Nanobody mutations against a bacterial glyoxalase-family protein

A phenylalanine ends the chain of the target, a bacterial glyoxalase/fosfomycin resistance/dioxygenase domain-containing protein. It belongs to a site built mostly from strands, where aromatic and aliphatic side chains lie among charged ones.

Target sequence: MYLGHFSVSLAVKDIRKSLTFYEALGFEKLDGDVEQNWLILKSGEAKIGLFQGMFEEDLLTFNPSDARALEKALKDKGIEPETGTSGDEGPAHFVLKDPDGRTILVDQF

Starting nanobody (VHH): QLQLVESGGGLVQAGGSMRLSCAASRNFILYKYGWHRQAPGKQRELVAKIFFDNTIYADSVKGRFTISRDNTKNTVYLQMNSLKVEDTAVYYCAAANVFDDWSYWGQGTQVTVSS

All structures and outcomes here came from computational prediction, and none was measured in an experiment. Each design was made from the template, meaning the best design up to that point. Mutations always refer to the binder, and numbering is sequential along each chain rather than by an antibody scheme.

Design 1. F51L, in CDR2, left the prediction about where it was. Neither the starting nanobody nor this variant could be placed reliably on the target, so there were no contacts by which to compare the aromatic ring with the smaller leucine. The start remained the template.

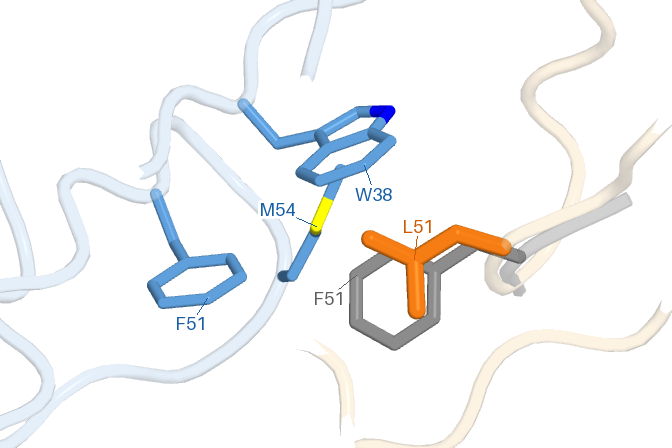
Binder F51L with target W38, F51 and M54, showing the old side chain in gray, the new one in orange and the target residues in blue. Only one of the repeated predictions is pictured each time, with dashes for its possible hydrogen bonds; the discussion ignores those that don't recur across predictions.

Design 2. With Y31L, in CDR1, the modelled interface improved greatly, and this became the template. The nanobody now took up a defined position, with L31 just grazing target F109. So light a contact suggested that the benefit lay more in removing the bulky tyrosine than in new packing by leucine.

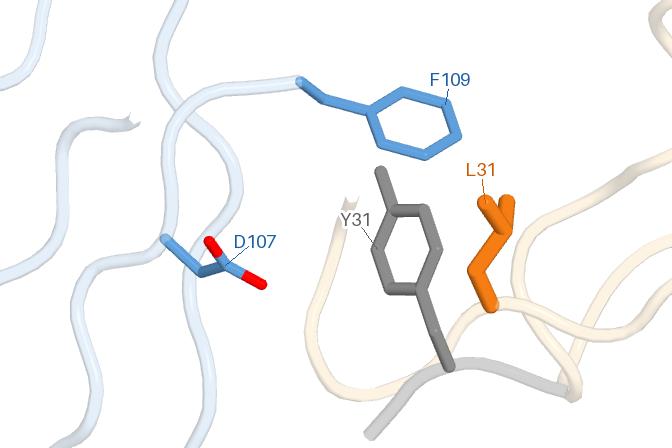
Binder Y31L with target D107 and F109.

Design 3. R26Q, in CDR1, came out behind in the prediction and was dropped. Arginine had only brushed target Q108 and F109, whereas glutamine settled against target P91. Meanwhile binder I29 lost its packing with target D107, and binder L30 with target T61, so the new contact may have come at the expense of the rest of the loop.

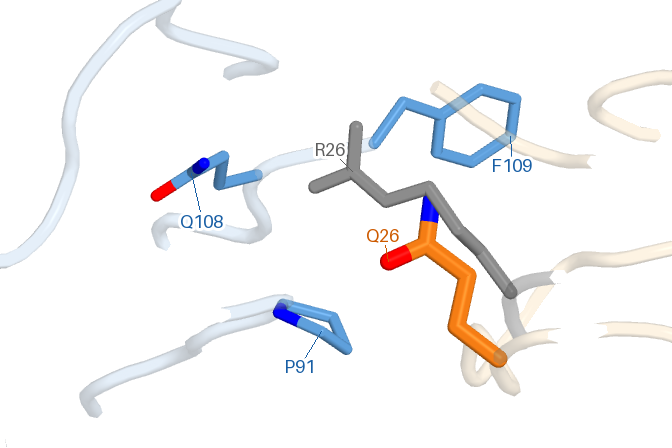
Binder R26Q with target P91, Q108 and F109.

Design 4. The calculation was indifferent to T55S, in CDR2, and the template stayed. Both residues hydrogen-bonded to target Q36 through the backbone, which does not require threonine's methyl group. Binder I56 gained packing with target Q36, while binder N54 and F99 lost theirs with target W38 and V8, respectively.

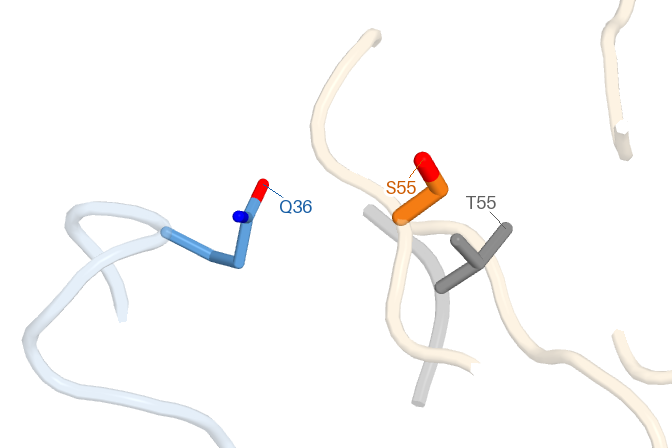
Binder T55S with target Q36.

Design 5. F51M, in CDR2, was predicted to diminish binding sharply. In the template, the binder's ring lay against a hydrophobic cluster of target W38, F51 and M54; with methionine, no dependable binding arrangement emerged. A flexible chain probably could not replace a flat, rigid ring against these side chains.

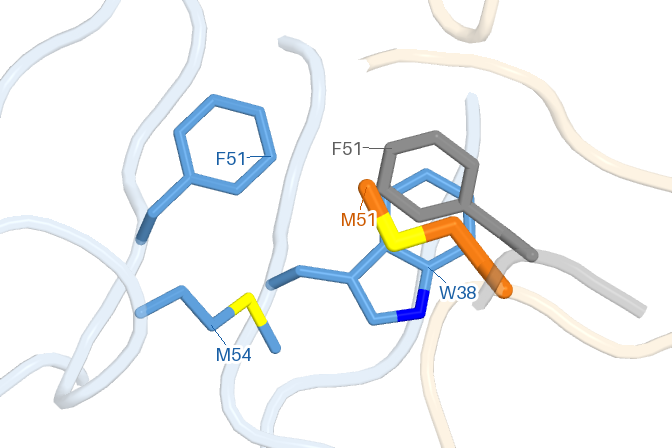
Binder F51M with target W38, F51 and M54.

Design 6. N54P, also in CDR2, was strongly disfavored by the calculation. Asparagine had rested against target Q36 and W38, and with proline the nanobody's placement became uncertain. Proline restricts the backbone and removes its amide hydrogen, which may have distorted this part of the loop.

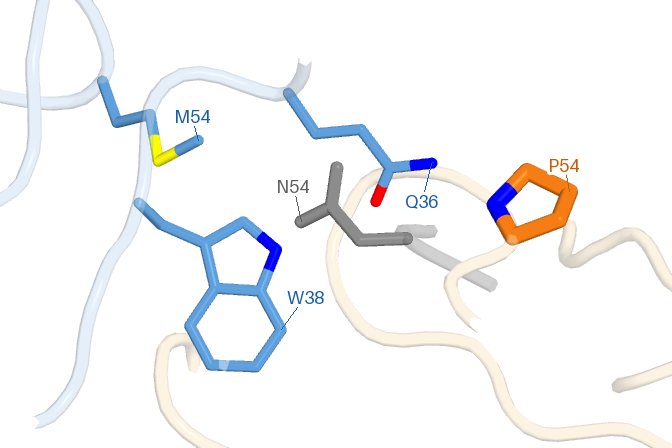
Binder N54P with target Q36, W38 and M54.

Design 7. I56K, in CDR2, came out level with the template and was not adopted. Isoleucine had packed against target D33, but lysine found no lasting partner, despite carrying the opposite charge to that aspartate. Binder F99 also lost contact with target V8, at no evident net cost.

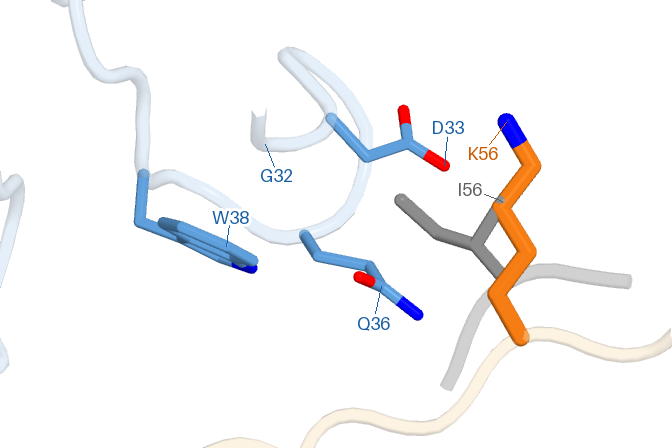
Binder I56K with target G32, D33, Q36 and W38.

Design 8. With D100G, in CDR3, the modelled interface deteriorated severely. Aspartate had formed a hydrogen bond to target H5 and a salt bridge with target K47, while the glycine variant had no well-defined position on the target. Loss of the charge pair was a likely cause, though glycine may also have loosened the loop.

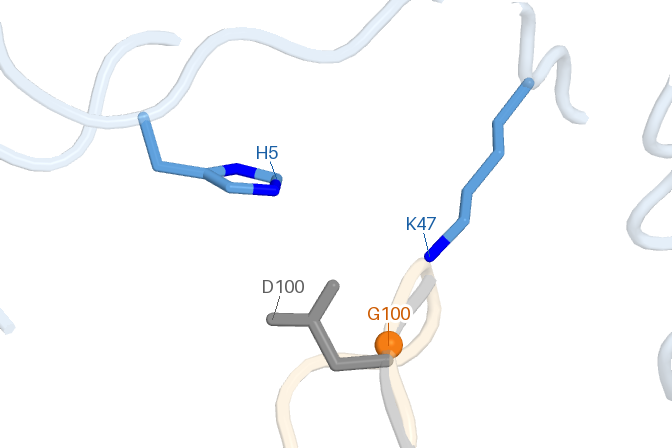
Binder D100G, laid onto the earlier design's pose, with target H5 and K47.

Design 9. The calculation disfavored I29W, in CDR1. Isoleucine had contacted target H93, L105 and D107, with a backbone hydrogen bond to D107, and tryptophan kept only L105. Binder R26 gained contacts with target P91 and A92, while binder F99 lost target V8. The large indole seemed to rearrange the loop instead of fitting where isoleucine had been.

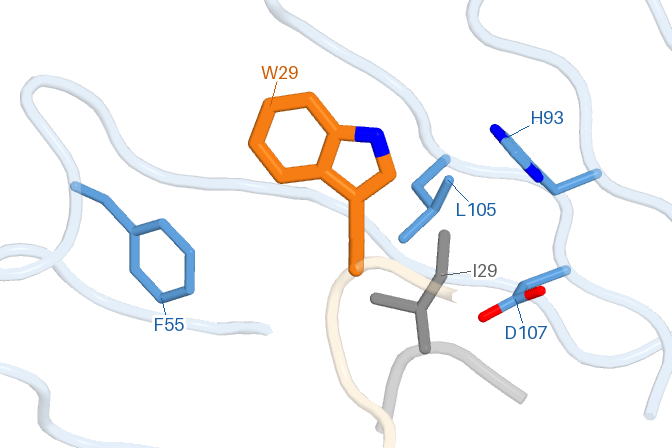
Binder I29W with target F55, H93, L105 and D107.

Design 10. F28S, in CDR1, was predicted to boost binding and joined Y31L in the template. Phenylalanine had simply leaned on target F109; serine kept that contact and added a hydrogen bond to target D107. Binder R26 gained packing with target P91, while binder I29 gave up target H93 and D107, including its backbone bond. A small hydroxyl side chain plausibly suited the nearby carboxylate better than a nonpolar ring did.

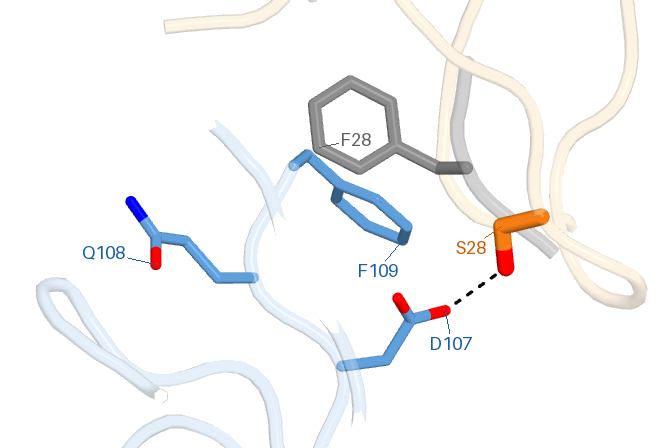
Binder F28S with target D107, Q108 and F109.

Design 11. L31F, in CDR1, fell behind the template in the prediction. Both side chains lay against target F109, but with phenylalanine, binder framework residue L2 lost its own contact with F109, and binder N97 lost its hydrogen bond to target N63. The larger ring appeared to crowd its neighbors around the end of the target chain.

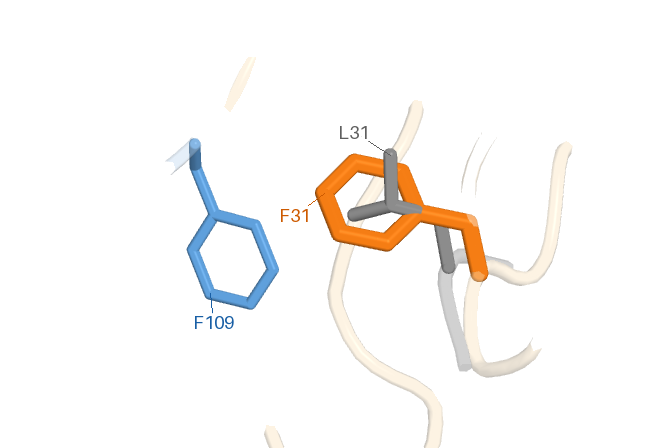
Binder L31F with target F109.

Design 12. K32N, in CDR1, made no appreciable difference to predicted binding and was not kept. Lysine's salt bridge with target D31 gave way to a faint contact from asparagine. That charge pair apparently contributed little, as can happen when water competes for both partners.

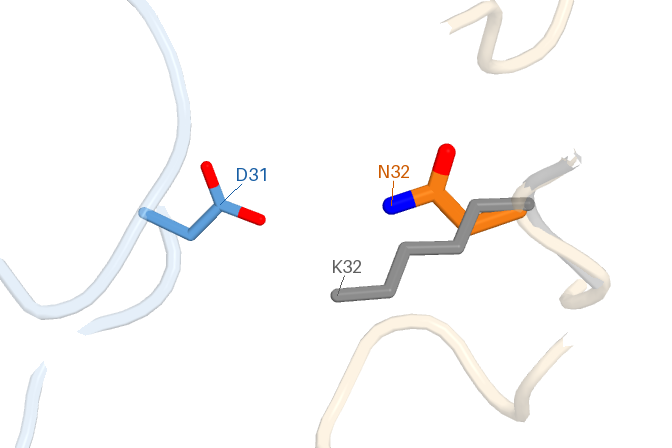
Binder K32N with target D31.

Design 13. I56K, in CDR2, now made on the template carrying F28S, came out ahead in the prediction and was carried forward. Isoleucine had only skimmed target Q36, and lysine held no persistent contact, so the contacts did not explain the gain. The same mutation had been neutral in design 7, which suggested that its effect depended on the rest of the sequence.

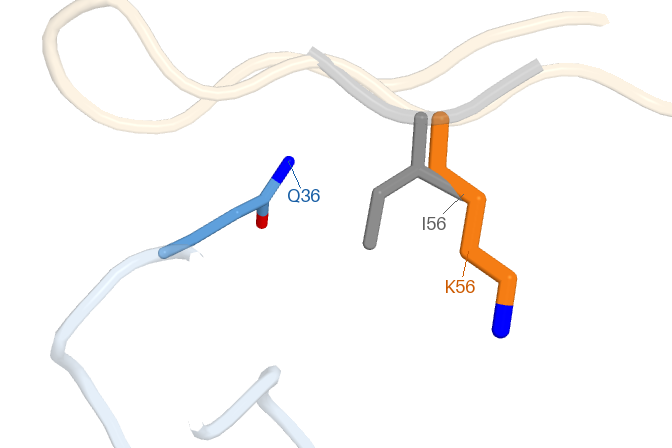
Binder I56K with target Q36.

Design 14. F99N, in CDR3, was heavily disfavored by the calculation. Phenylalanine had nestled among target S7, I40, K47, I48 and G49; asparagine retained only the S7 contact and the backbone hydrogen bond to K47. Elsewhere, binder R26 shifted from target A92 and H93 to Q108 and F109, binder I29 lost target L105, and binder V98 gained target F51. A short polar amide presumably left this hydrophobic patch on the strands poorly covered.

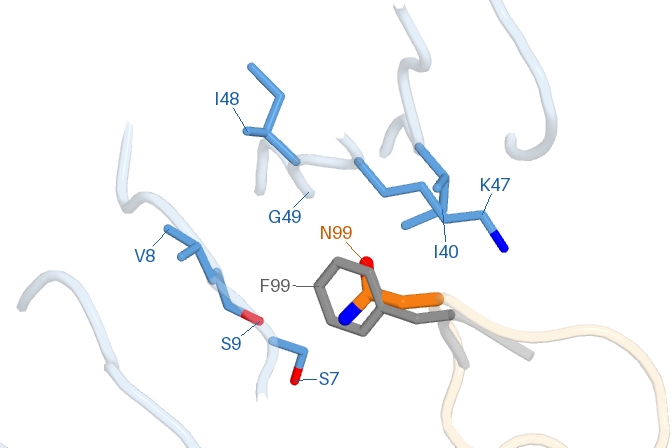
Binder F99N with target S7, V8, S9, I40, K47, I48 and G49.

Design 15. After R26M, in CDR1, the modelled interface was neither better nor worse, and the template was retained. Arginine had packed against target P91 and A92, hydrogen-bonded to H93 and formed a salt bridge with D107. Methionine lay against target P91 and F109, and this nonpolar packing may have offset the lost polar bonds.

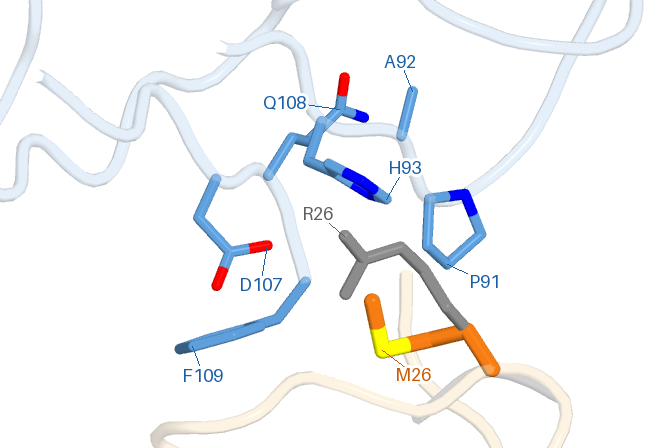
Binder R26M with target P91, A92, H93, D107, Q108 and F109.

Design 16. Y104K, in CDR3, was expected to diminish binding. Tyrosine had rested on target F109, whereas lysine made no stable contact with the target. A flexible, charged chain was probably a poor substitute for an aromatic face beside that ring.

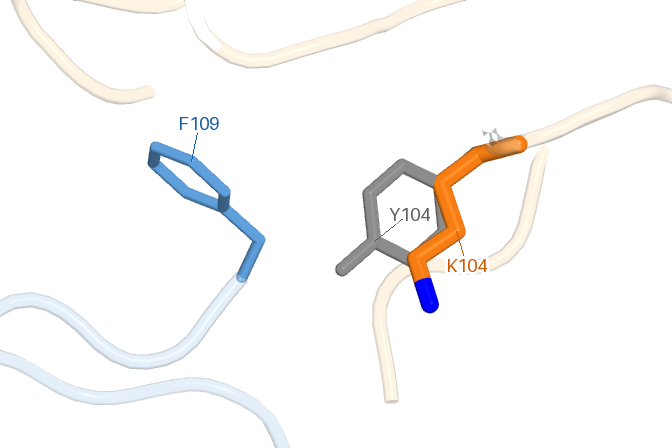
Binder Y104K with target F109.

Design 17. F99W, in CDR3, came out far behind in the prediction. Tryptophan kept target S7 and I40 and the backbone bond to K47, but traded packing against target K47, I48 and G49 for S9 and F51. Together with design 14, this suggested that the spot required phenylalanine's size and shape, and that being aromatic was not enough.

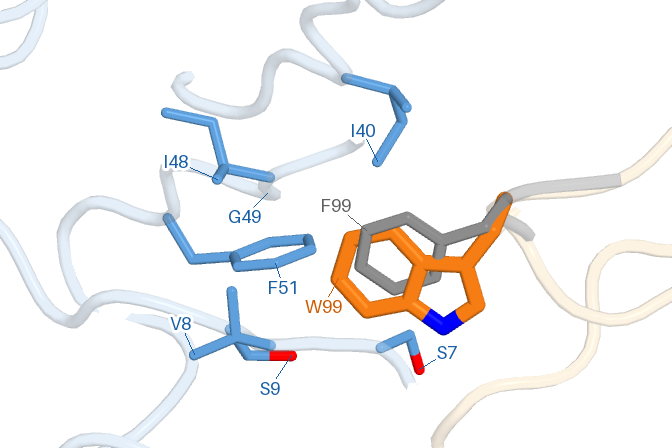
Binder F99W with target S7, V8, S9, I40, I48, G49 and F51.

Design 18. When L31Y restored the starting residue in CDR1, the modelled interface deteriorated greatly. Like leucine, tyrosine sat against target F109, but binder I29 lost target L105 and binder N97 lost its hydrogen bond to target N63. Designs 2 and 11 pointed the same way: a ring here seemed to disturb the neighboring residues, and the added hydroxyl seemed to worsen the fit.

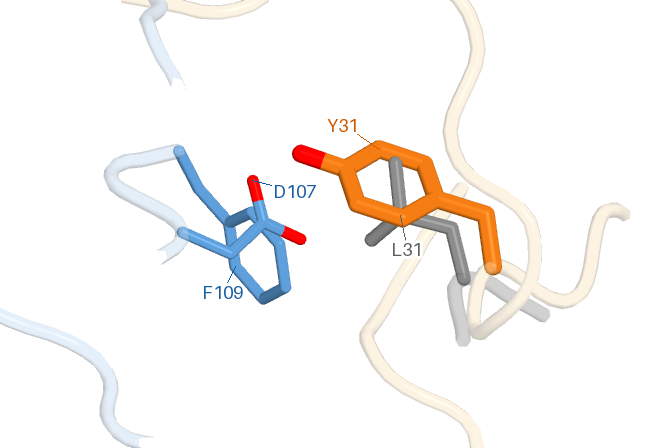
Binder L31Y with target D107 and F109.

The best of the series was design 13, which carried F28S, Y31L and I56K. It came out far ahead of the start, and its interface was predicted with confidence.

Final sequence: QLQLVESGGGLVQAGGSMRLSCAASRNSILLKYGWHRQAPGKQRELVAKIFFDNTKYADSVKGRFTISRDNTKNTVYLQMNSLKVEDTAVYYCAAANVFDDWSYWGQGTQVTVSS

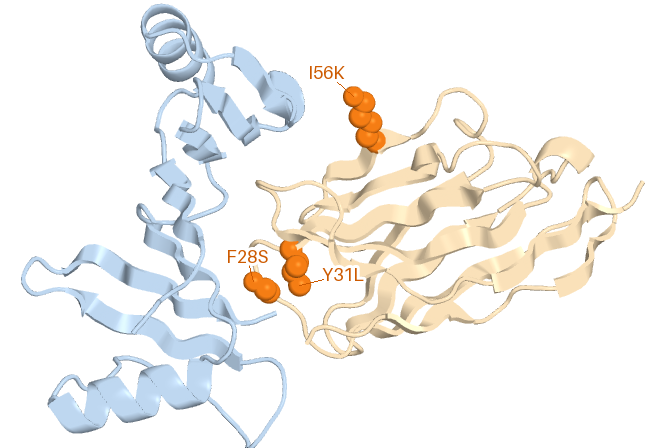
The whole final complex, with the target in pale blue, the binder in pale orange and the side chains that differ from the start as orange spheres.

Against this target, the predictions favored closely fitted phenylalanines on the hydrophobic patches: binder F99 against target S7, I40 and K47 to G49, and binder F51 against target W38 and F51. Beside these, they favored keeping binder D100 paired with target K47, and binder N54 against target Q36 and W38. Around the target's terminal F109, they preferred a medium aliphatic side chain at binder position 31, a small hydrogen-bonding one at 28 that could reach target D107, and tyrosine at 104, with isoleucine at 29 against target L105.

Other binder positions were more permissive. Asparagine served at 32 and serine at 55, while position 26 accepted methionine, although glutamine was disfavored on an earlier template. Lysine at 56 helped in only one of the two backgrounds tried. The changes to avoid, according to the predictions, were aromatic rings at 28 or 31, tryptophan at 29 or 99, a flexible or polar replacement for the rings at 51, 99 and 104, proline at 54, and glycine in place of the acid at 100.